Nanobody variants against a HIT domain-containing protein

Target, a HIT domain-containing protein from the TACK group (possibly one domain of it): MCVFCDIISGSAPGYVAYEDEDVVAILDKYPASEGHLLVMPKRHYENIYELPDDVLCKVMEVTKKVAMAVKEALNATGVRILQNNGADAGQVVFHVHFHVIPYYGAYKWSRHELTREEAERVLSKVRPRLMGPSSREKH

Starting nanobody (VHH): QVQLQESGGGLVEAGGSLRLSCLGSGLISSFILVGWFRQAPGKEREFVASIEGGKGRTNYADSVKGRFTISRDNAKNTVYLQMSSLKPEDTAVYYCAGLTRRNRVVWGQGTQVTVSS

Folding the sequences together gives this model.
């Protein structure tokens, strides 16, 4: 159906940093910075207007967790979070997703297609910081 | 499913060393990565160190860099955490965890490390 649905189902390749029952985080294919991640519900909702409140809360909890992990793992000085609704507002893929974009002061980044080596390097640092639950799983 | 069991915890004086072991009931190399985490009383569980299944890339929390070393011995099906220059702040229950190829996390039961001053 959409490229994100295909990645979530395993039908298309993607670099998954985090996954739970409801939410997934993947690396952006054309990152704005090193560690640019996309956090989204696994179910397909096109935009924030269609996103049920309970799912939104789950997605935003993970978005915060991802932002903290990326900031620590990559020594970012700041993290931008944004979400677009509609083509005129910059939405390209019509599966609701939150961008997590780390910033590194005055460093230079030339936007390009993410390479496998770059993706694996970022994931090696970020994944471990996303594995720890806020509490034990079921006791 | 592969289960993980920690061992090697105990009481040690500040400045001392311990080596923790994480033994798998099945092939530990089947995980995308294996990590060590710790939880002090009243605090959230935090990342300590990790090692990837494939190339063996390691990663460390800033608080332990230069003092702790993670390693893997595939012949013994074990991941180790060598802890040196221990501080009272390192006192915690240490957990081993593995990330499966289905992006699920498997936790061990934990081993207590207590660092006395």
């Amino acid at each position: 159906m959409c490229v994100f649905c295909d990645i979530i189902s395993g039908s298309a390749p993607g670099y998954v940093a985090y996954e739970d029952e409801d939410v997934v985080a993947i690396l952006d294919k054309y990152p704005a910075s090193e560690g640019h991640l996309l956090v989204m519900p696994k179910r397909h909702y096109e935009n924030i207007y269609e996103l049920p409140d309970d799912v939104l809360c789950k997605v935003m909890e993970v978005t915060k967790k991802v932002a903290m992990a990326v900031k620590e793992a990559l020594n970012a000085t700041g993290v931008r979070i944004l979400q677009n609704n509609g083509a005129d507002a910059g939405q390209v893929v019509f599966h609701v997703h939150f961008h997590v974009i780390p910033y590194y002061g005055a460093y230079k980044w030339s936007r390009h297609e993410l390479t496998r080596e770059e993706a694996e390097r970022v994931l090696s640092k970020v994944r471990p910081r996303l594995m720890g639950p806020s509490s034990r799983e079921k006791h | 499913q592969v289960q993980l069991q920690e061992s090697g915890g105990g009481l040690v004086e500040a400045g001392g060393s311990l080596r923790l072991s994480c033994l798998g009931s099945g092939l530990i190399s089947s995980f995308i990565l294996v990590g060590w985490f710790r939880q002090a009383p009243g605090k959230e569980r935090e990342f300590v160190a990790s090692i990837e299944g494939g190339k063996g890339r390691t990663n460390y929390a800033d608080s332990v860099k230069g003092r702790f070393t993670i390693s893997r011995d595939n012949a013994k099906n074990t991941v180790y955490l060598q802890m040196s220059s221990l501080k009272p702040e390192d006192t915690a229950v240490y957990y081993c965890a593995g990330l499966t190829r289905r992006n699920r996390v498997v936790w061990g039961q934990g081993t207590q490390v207590t660092v006395s001053s």

The site centres on a largely helical stretch of the target from Glu117 to Glu137, with Val16 to Glu19 alongside. Residues are numbered sequentially along each chain, not by an antibody scheme. All structures and binding effects here are computed, not measured. Each variant changes the nanobody and is compared with the reference, the best design so far.

L33K/N103D alters Leu33 in CDR1, which rests on target Arg127, Pro128 and Met131, and Asn103 in CDR3, which hydrogen-bonds to target Glu19. The variant scores far below the reference, with no reliable pose. Charge repulsion from Arg127 and Glu19 may contribute.

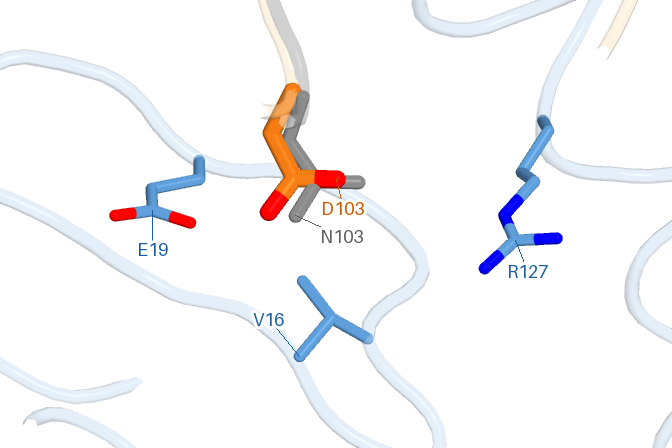
N103D overlaid on the reference pose, with the old side chain gray, the new one orange, and target Val16, Glu19 and Arg127 blue. Throughout, dashed lines are the polar contacts of just the one model drawn; only those that persist from model to model count as bonds in the text.

E52H replaces a CDR2 glutamate lying against target Ser124. Predicted affinity is much lower, and the nanobody cannot be placed with confidence. An acid may suit this helix, with its several basic residues, better than a mostly neutral ring.

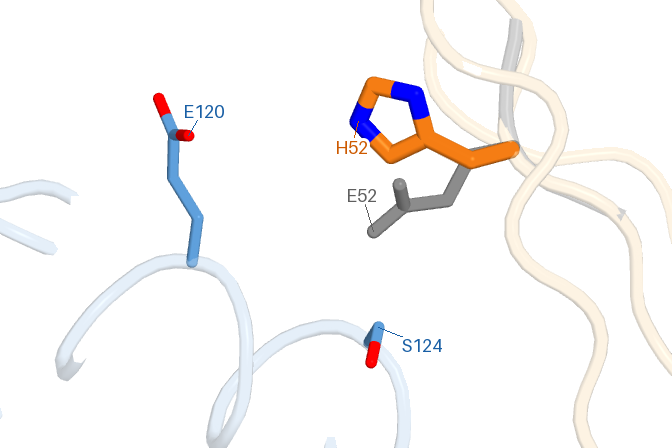
E52H overlaid on the reference pose, near target Glu120 and Ser124.

V105T adds a hydroxyl where CDR3 meets target Met131. It scores above the reference and is carried forward. Thr105 keeps that contact, while the nanobody's Trp107 loses its packing on target Pro133. The contacts do not explain the gain.

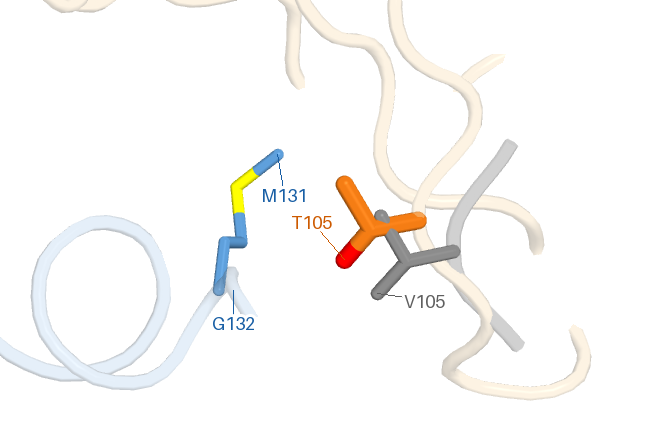
V105T beside target Met131 and Gly132.

V34M/K55G/T105V changes CDR1's Val34, which has no steady target contact, CDR2's Lys55, salt-bridged to target Glu120, and Thr105, on target Met131. The result scores far below the reference. Val105 still touches Met131, but Met34 and Gly55 make no lasting contact. Losing the salt bridge may add to the cost of undoing V105T.

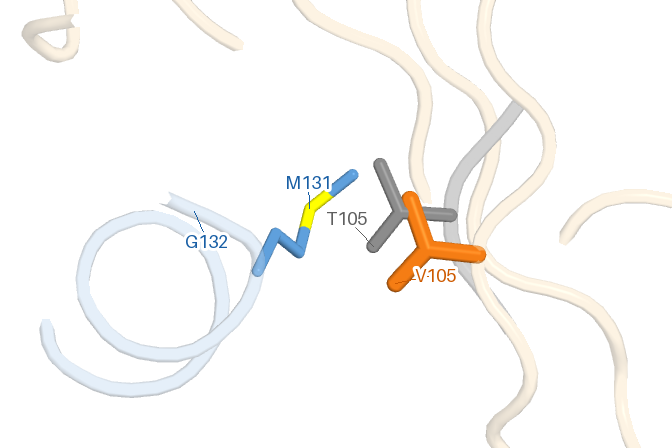
T105V beside target Met131 and Gly132.

E52D/N103Y shortens the acid on target Ser124 and replaces the asparagine bonded to target Glu19. Predicted affinity is higher, making this the reference. Asp52 stays on Ser124, while Tyr103 lies against target Val16 and Glu19 and hydrogen-bonds to Arg127. The nanobody's Trp107 regains target Pro133 and bonds to the Gly132 backbone. The ring's wider reach may help, though neither change is isolated.

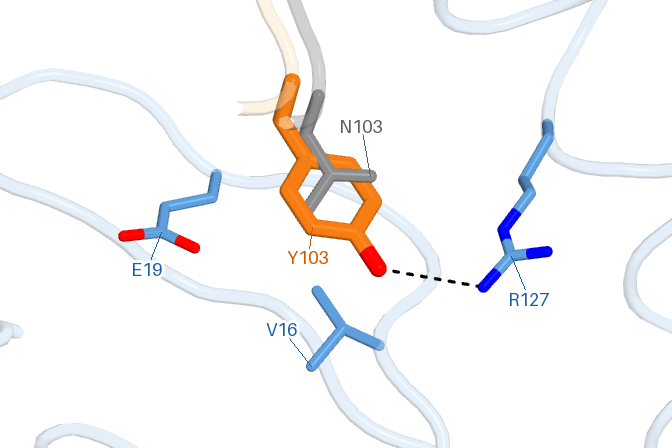
N103Y with target Val16, Glu19 and Arg127.

L33Y puts an aromatic ring in place of the leucine on target Arg127, Pro128 and Met131. It scores far below the reference and yields no dependable pose. The space probably fits leucine too closely to admit tyrosine.

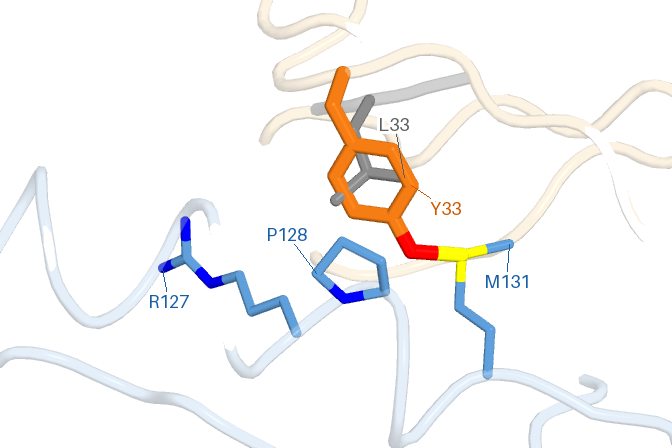
L33Y with target Arg127, Pro128 and Met131.

D52N/Y103N neutralises the acid on target Ser124 and removes the ring touching target Val16, Glu19 and Arg127. Predicted affinity is far lower. Both asparagines only graze the target, suggesting that both patches loosen.

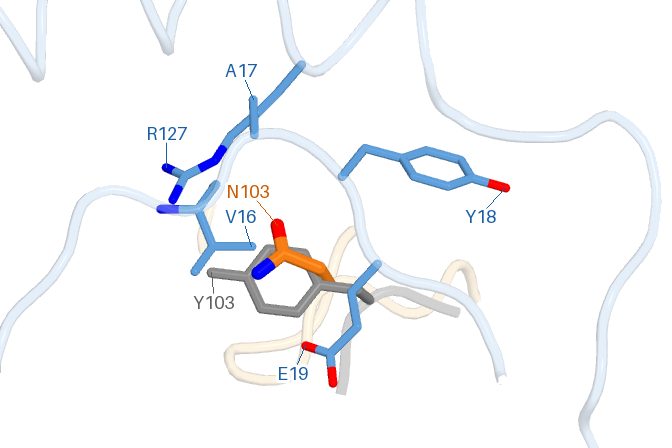
Y103N with target Val16 to Glu19 and Arg127.

S50W/R57D/Y103F changes CDR2's Ser50, on target Pro128, and Arg57, against target Ser124 and the like-charged Arg121. It also removes the Tyr103 hydroxyl, at the position bonded to target Arg127. This variant scores far below the reference, and its pose is uncertain. Tryptophan crowding Pro128 is one plausible cause.

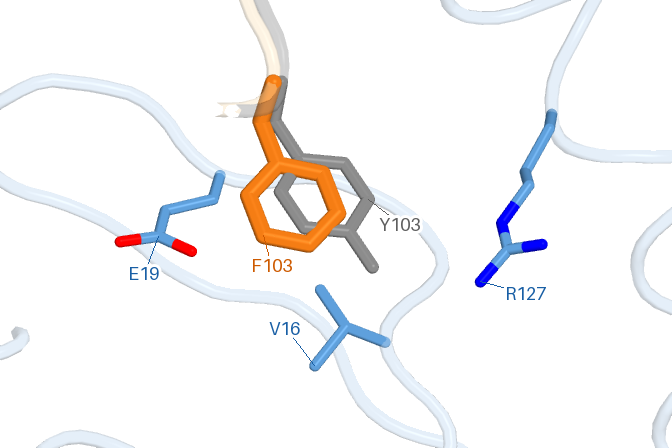
Y103F overlaid on the reference pose, with target Val16, Glu19 and Arg127.

G53S/N59D/Y103F pairs the same hydroxyl removal with two other CDR2 changes. Gly53 has no steady contact, while Asn59 touches target Lys125 and hydrogen-bonds to Arg129. The variant scores above the reference, and all three changes are kept. Asp59 forms salt bridges with both basic residues, Phe103 spreads across target Val16, Ala17, Tyr18, Glu19 and Arg127, and Ser53 makes no lasting contact. Charge pairing and broader packing could each contribute.

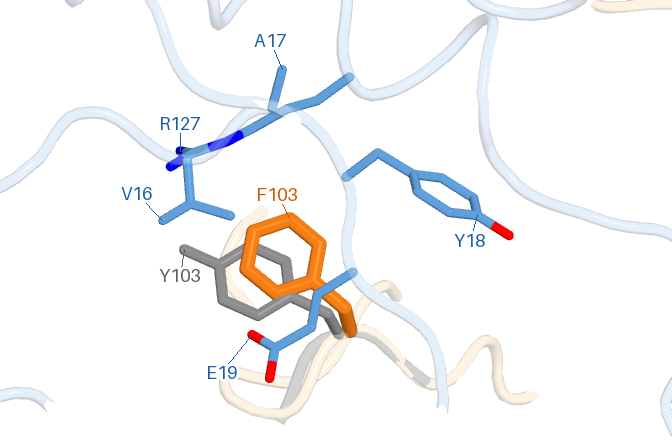
Y103F with target Val16 to Glu19 and Arg127.

D59N/F103N returns that salt-bridging aspartate and the ring on the target strand to asparagine. Predicted affinity is lower. Asn59 still touches target Lys125 and hydrogen-bonds to Arg129, but the salt bridges are gone. Asn103 reaches only target Val16 and Glu19, bonding to the latter. Either loss could be responsible.

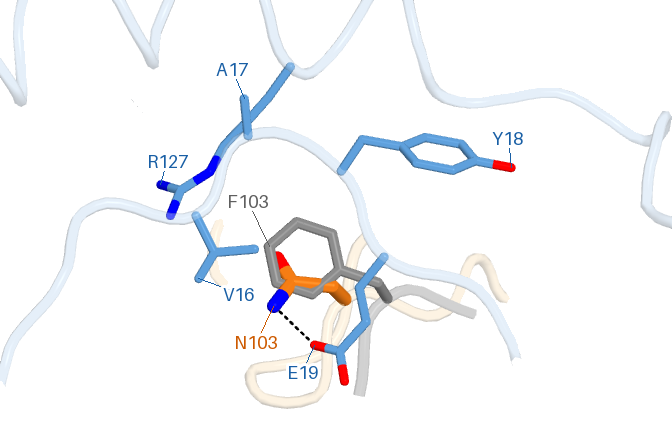
F103N with target Val16 to Glu19 and Arg127.

F103N alone replaces the ring covering target Val16 to Glu19 and Arg127. It scores below the reference. Asn103 retains only Val16, and elsewhere Asp59 loses its packing on target Lys125 and Trp107 its contacts with target Gly132 and Pro133. The ring appears to steady the interface beyond its own patch.

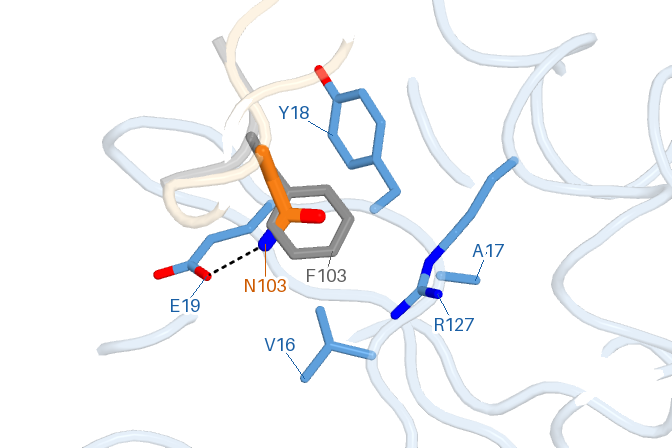
F103N beside target Val16, Ala17, Tyr18, Glu19 and Arg127.

S50V swaps the serine on target Pro128 for a branched, nonpolar residue. Predicted affinity is lower than the reference's. Val50 still meets Pro128, but the nanobody's Leu33 loses target Arg127, perhaps because the added bulk shifts the fit.

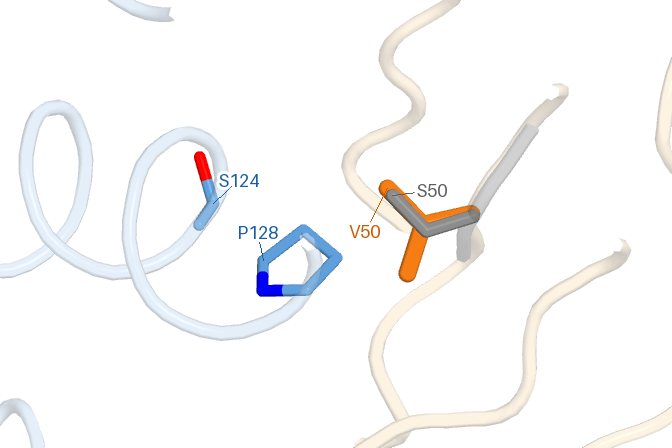
S50V with target Ser124 and Pro128.

A97V/L99F enlarges two CDR3 residues: Ala97, which just brushes target Met131, and Leu99, which sits against target Arg127 and Met131. The pair scores far below the reference, and no convincing pose emerges. Overfilling the space around Met131 is a likely reason.

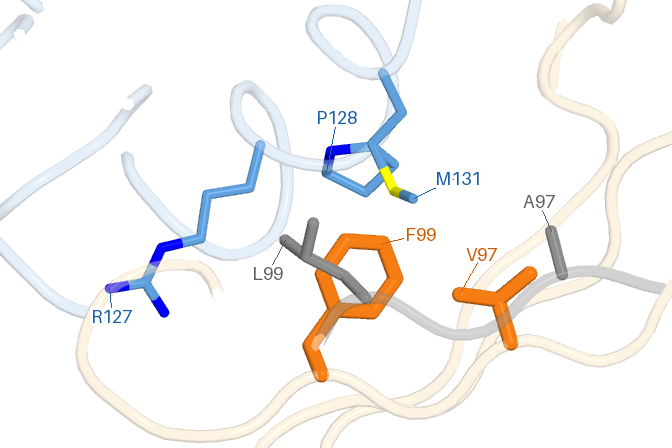
A97V and L99F with target Arg127, Pro128 and Met131.

L99F/F103D replaces the same leucine, on target Arg127 and Met131, and the ring on the target strand. Predicted affinity is much lower, with the nanobody's placement unresolved. Phe99 may crowd its neighbours, while Asp103 would give up packing and bring an acid near target Glu19.

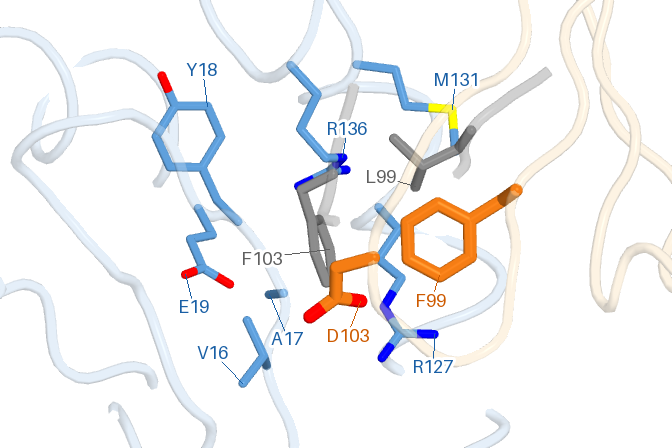
L99F and F103D with target Val16 to Glu19, Arg127, Met131 and Arg136.

L99Y changes only the leucine against target Arg127 and Met131. It scores far below the reference. Tyr99 keeps both contacts and hydrogen-bonds to the backbone of target Ala17, but Phe103 comes away from target Ala17, Tyr18 and Arg127. The new ring seems to displace Phe103, costing more than its hydrogen bond returns.

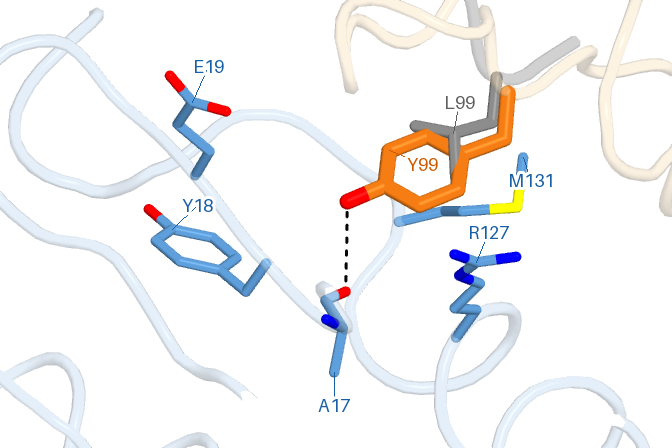
L99Y with target Ala17, Tyr18, Glu19, Arg127 and Met131.

S50A/T105S trims the serine on target Pro128 and the threonine on target Met131. The variant scores about level with the reference, which stays in place. Ala50 still touches Pro128, and Ser105 trades Met131 for a hydrogen bond to the target's Gly132 backbone. Both small residues seem tolerated, although opposing effects could cancel.

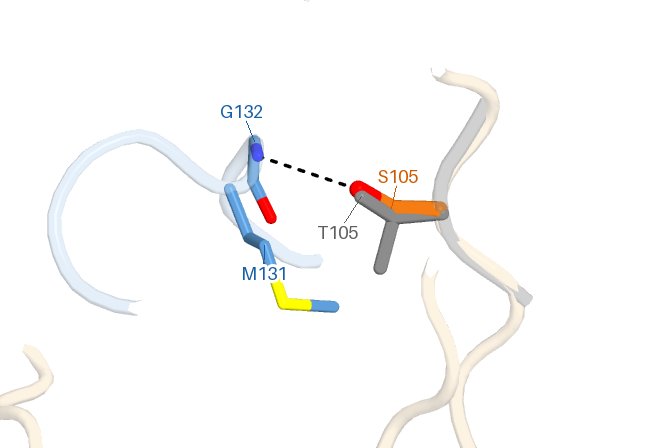
T105S beside target Met131 and Gly132.

The best design overall comes from G53S/N59D/Y103F. Relative to the start it carries E52D/G53S/N59D/N103F/V105T, its predicted affinity is much higher, and its interface is modelled with confidence.

Final nanobody: QVQLQESGGGLVEAGGSLRLSCLGSGLISSFILVGWFRQAPGKEREFVASIDSGKGRTDYADSVKGRFTISRDNAKNTVYLQMSSLKPEDTAVYYCAGLTRRFRTVWGQGTQVTVSS

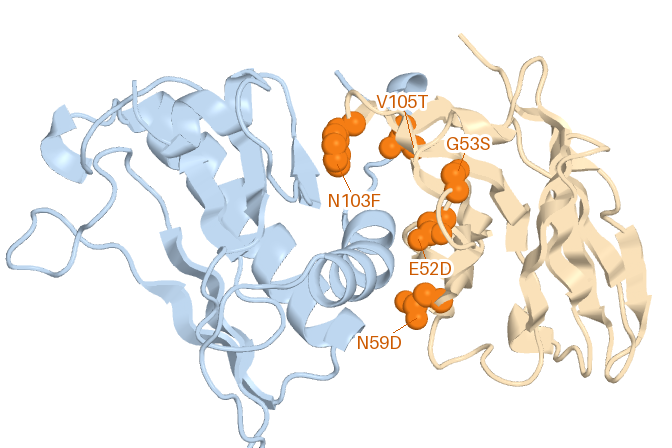
The final complex, with the target pale blue, the nanobody pale orange, and side chains that differ from the start as orange spheres.

Against this target, the predictions favor a close-fitting nonpolar core on Arg127, Pro128 and Met131. The nanobody's Leu33 and Leu99 supply it, supported by framework Phe37 and Phe47, with Trp107 on the adjoining target loop. Around that core they favor an aromatic ring at nanobody position 103 to cover target Val16 to Glu19, serine or possibly alanine at 50, and a small hydroxyl-bearing residue at 105.

Along the target helix, the favored design matches charges: nanobody Asp59 pairs with target Lys125 and Arg129, and nanobody Lys55 and Arg57 with target Glu117. It also keeps an acid at 52 beside target Ser124. Support for these choices comes mostly from combined changes, so their separate value is less certain.

The predictions argue against aromatic rings at nanobody positions 33 and 99, added bulk at 50, histidine at 52, and giving up the ring at 103.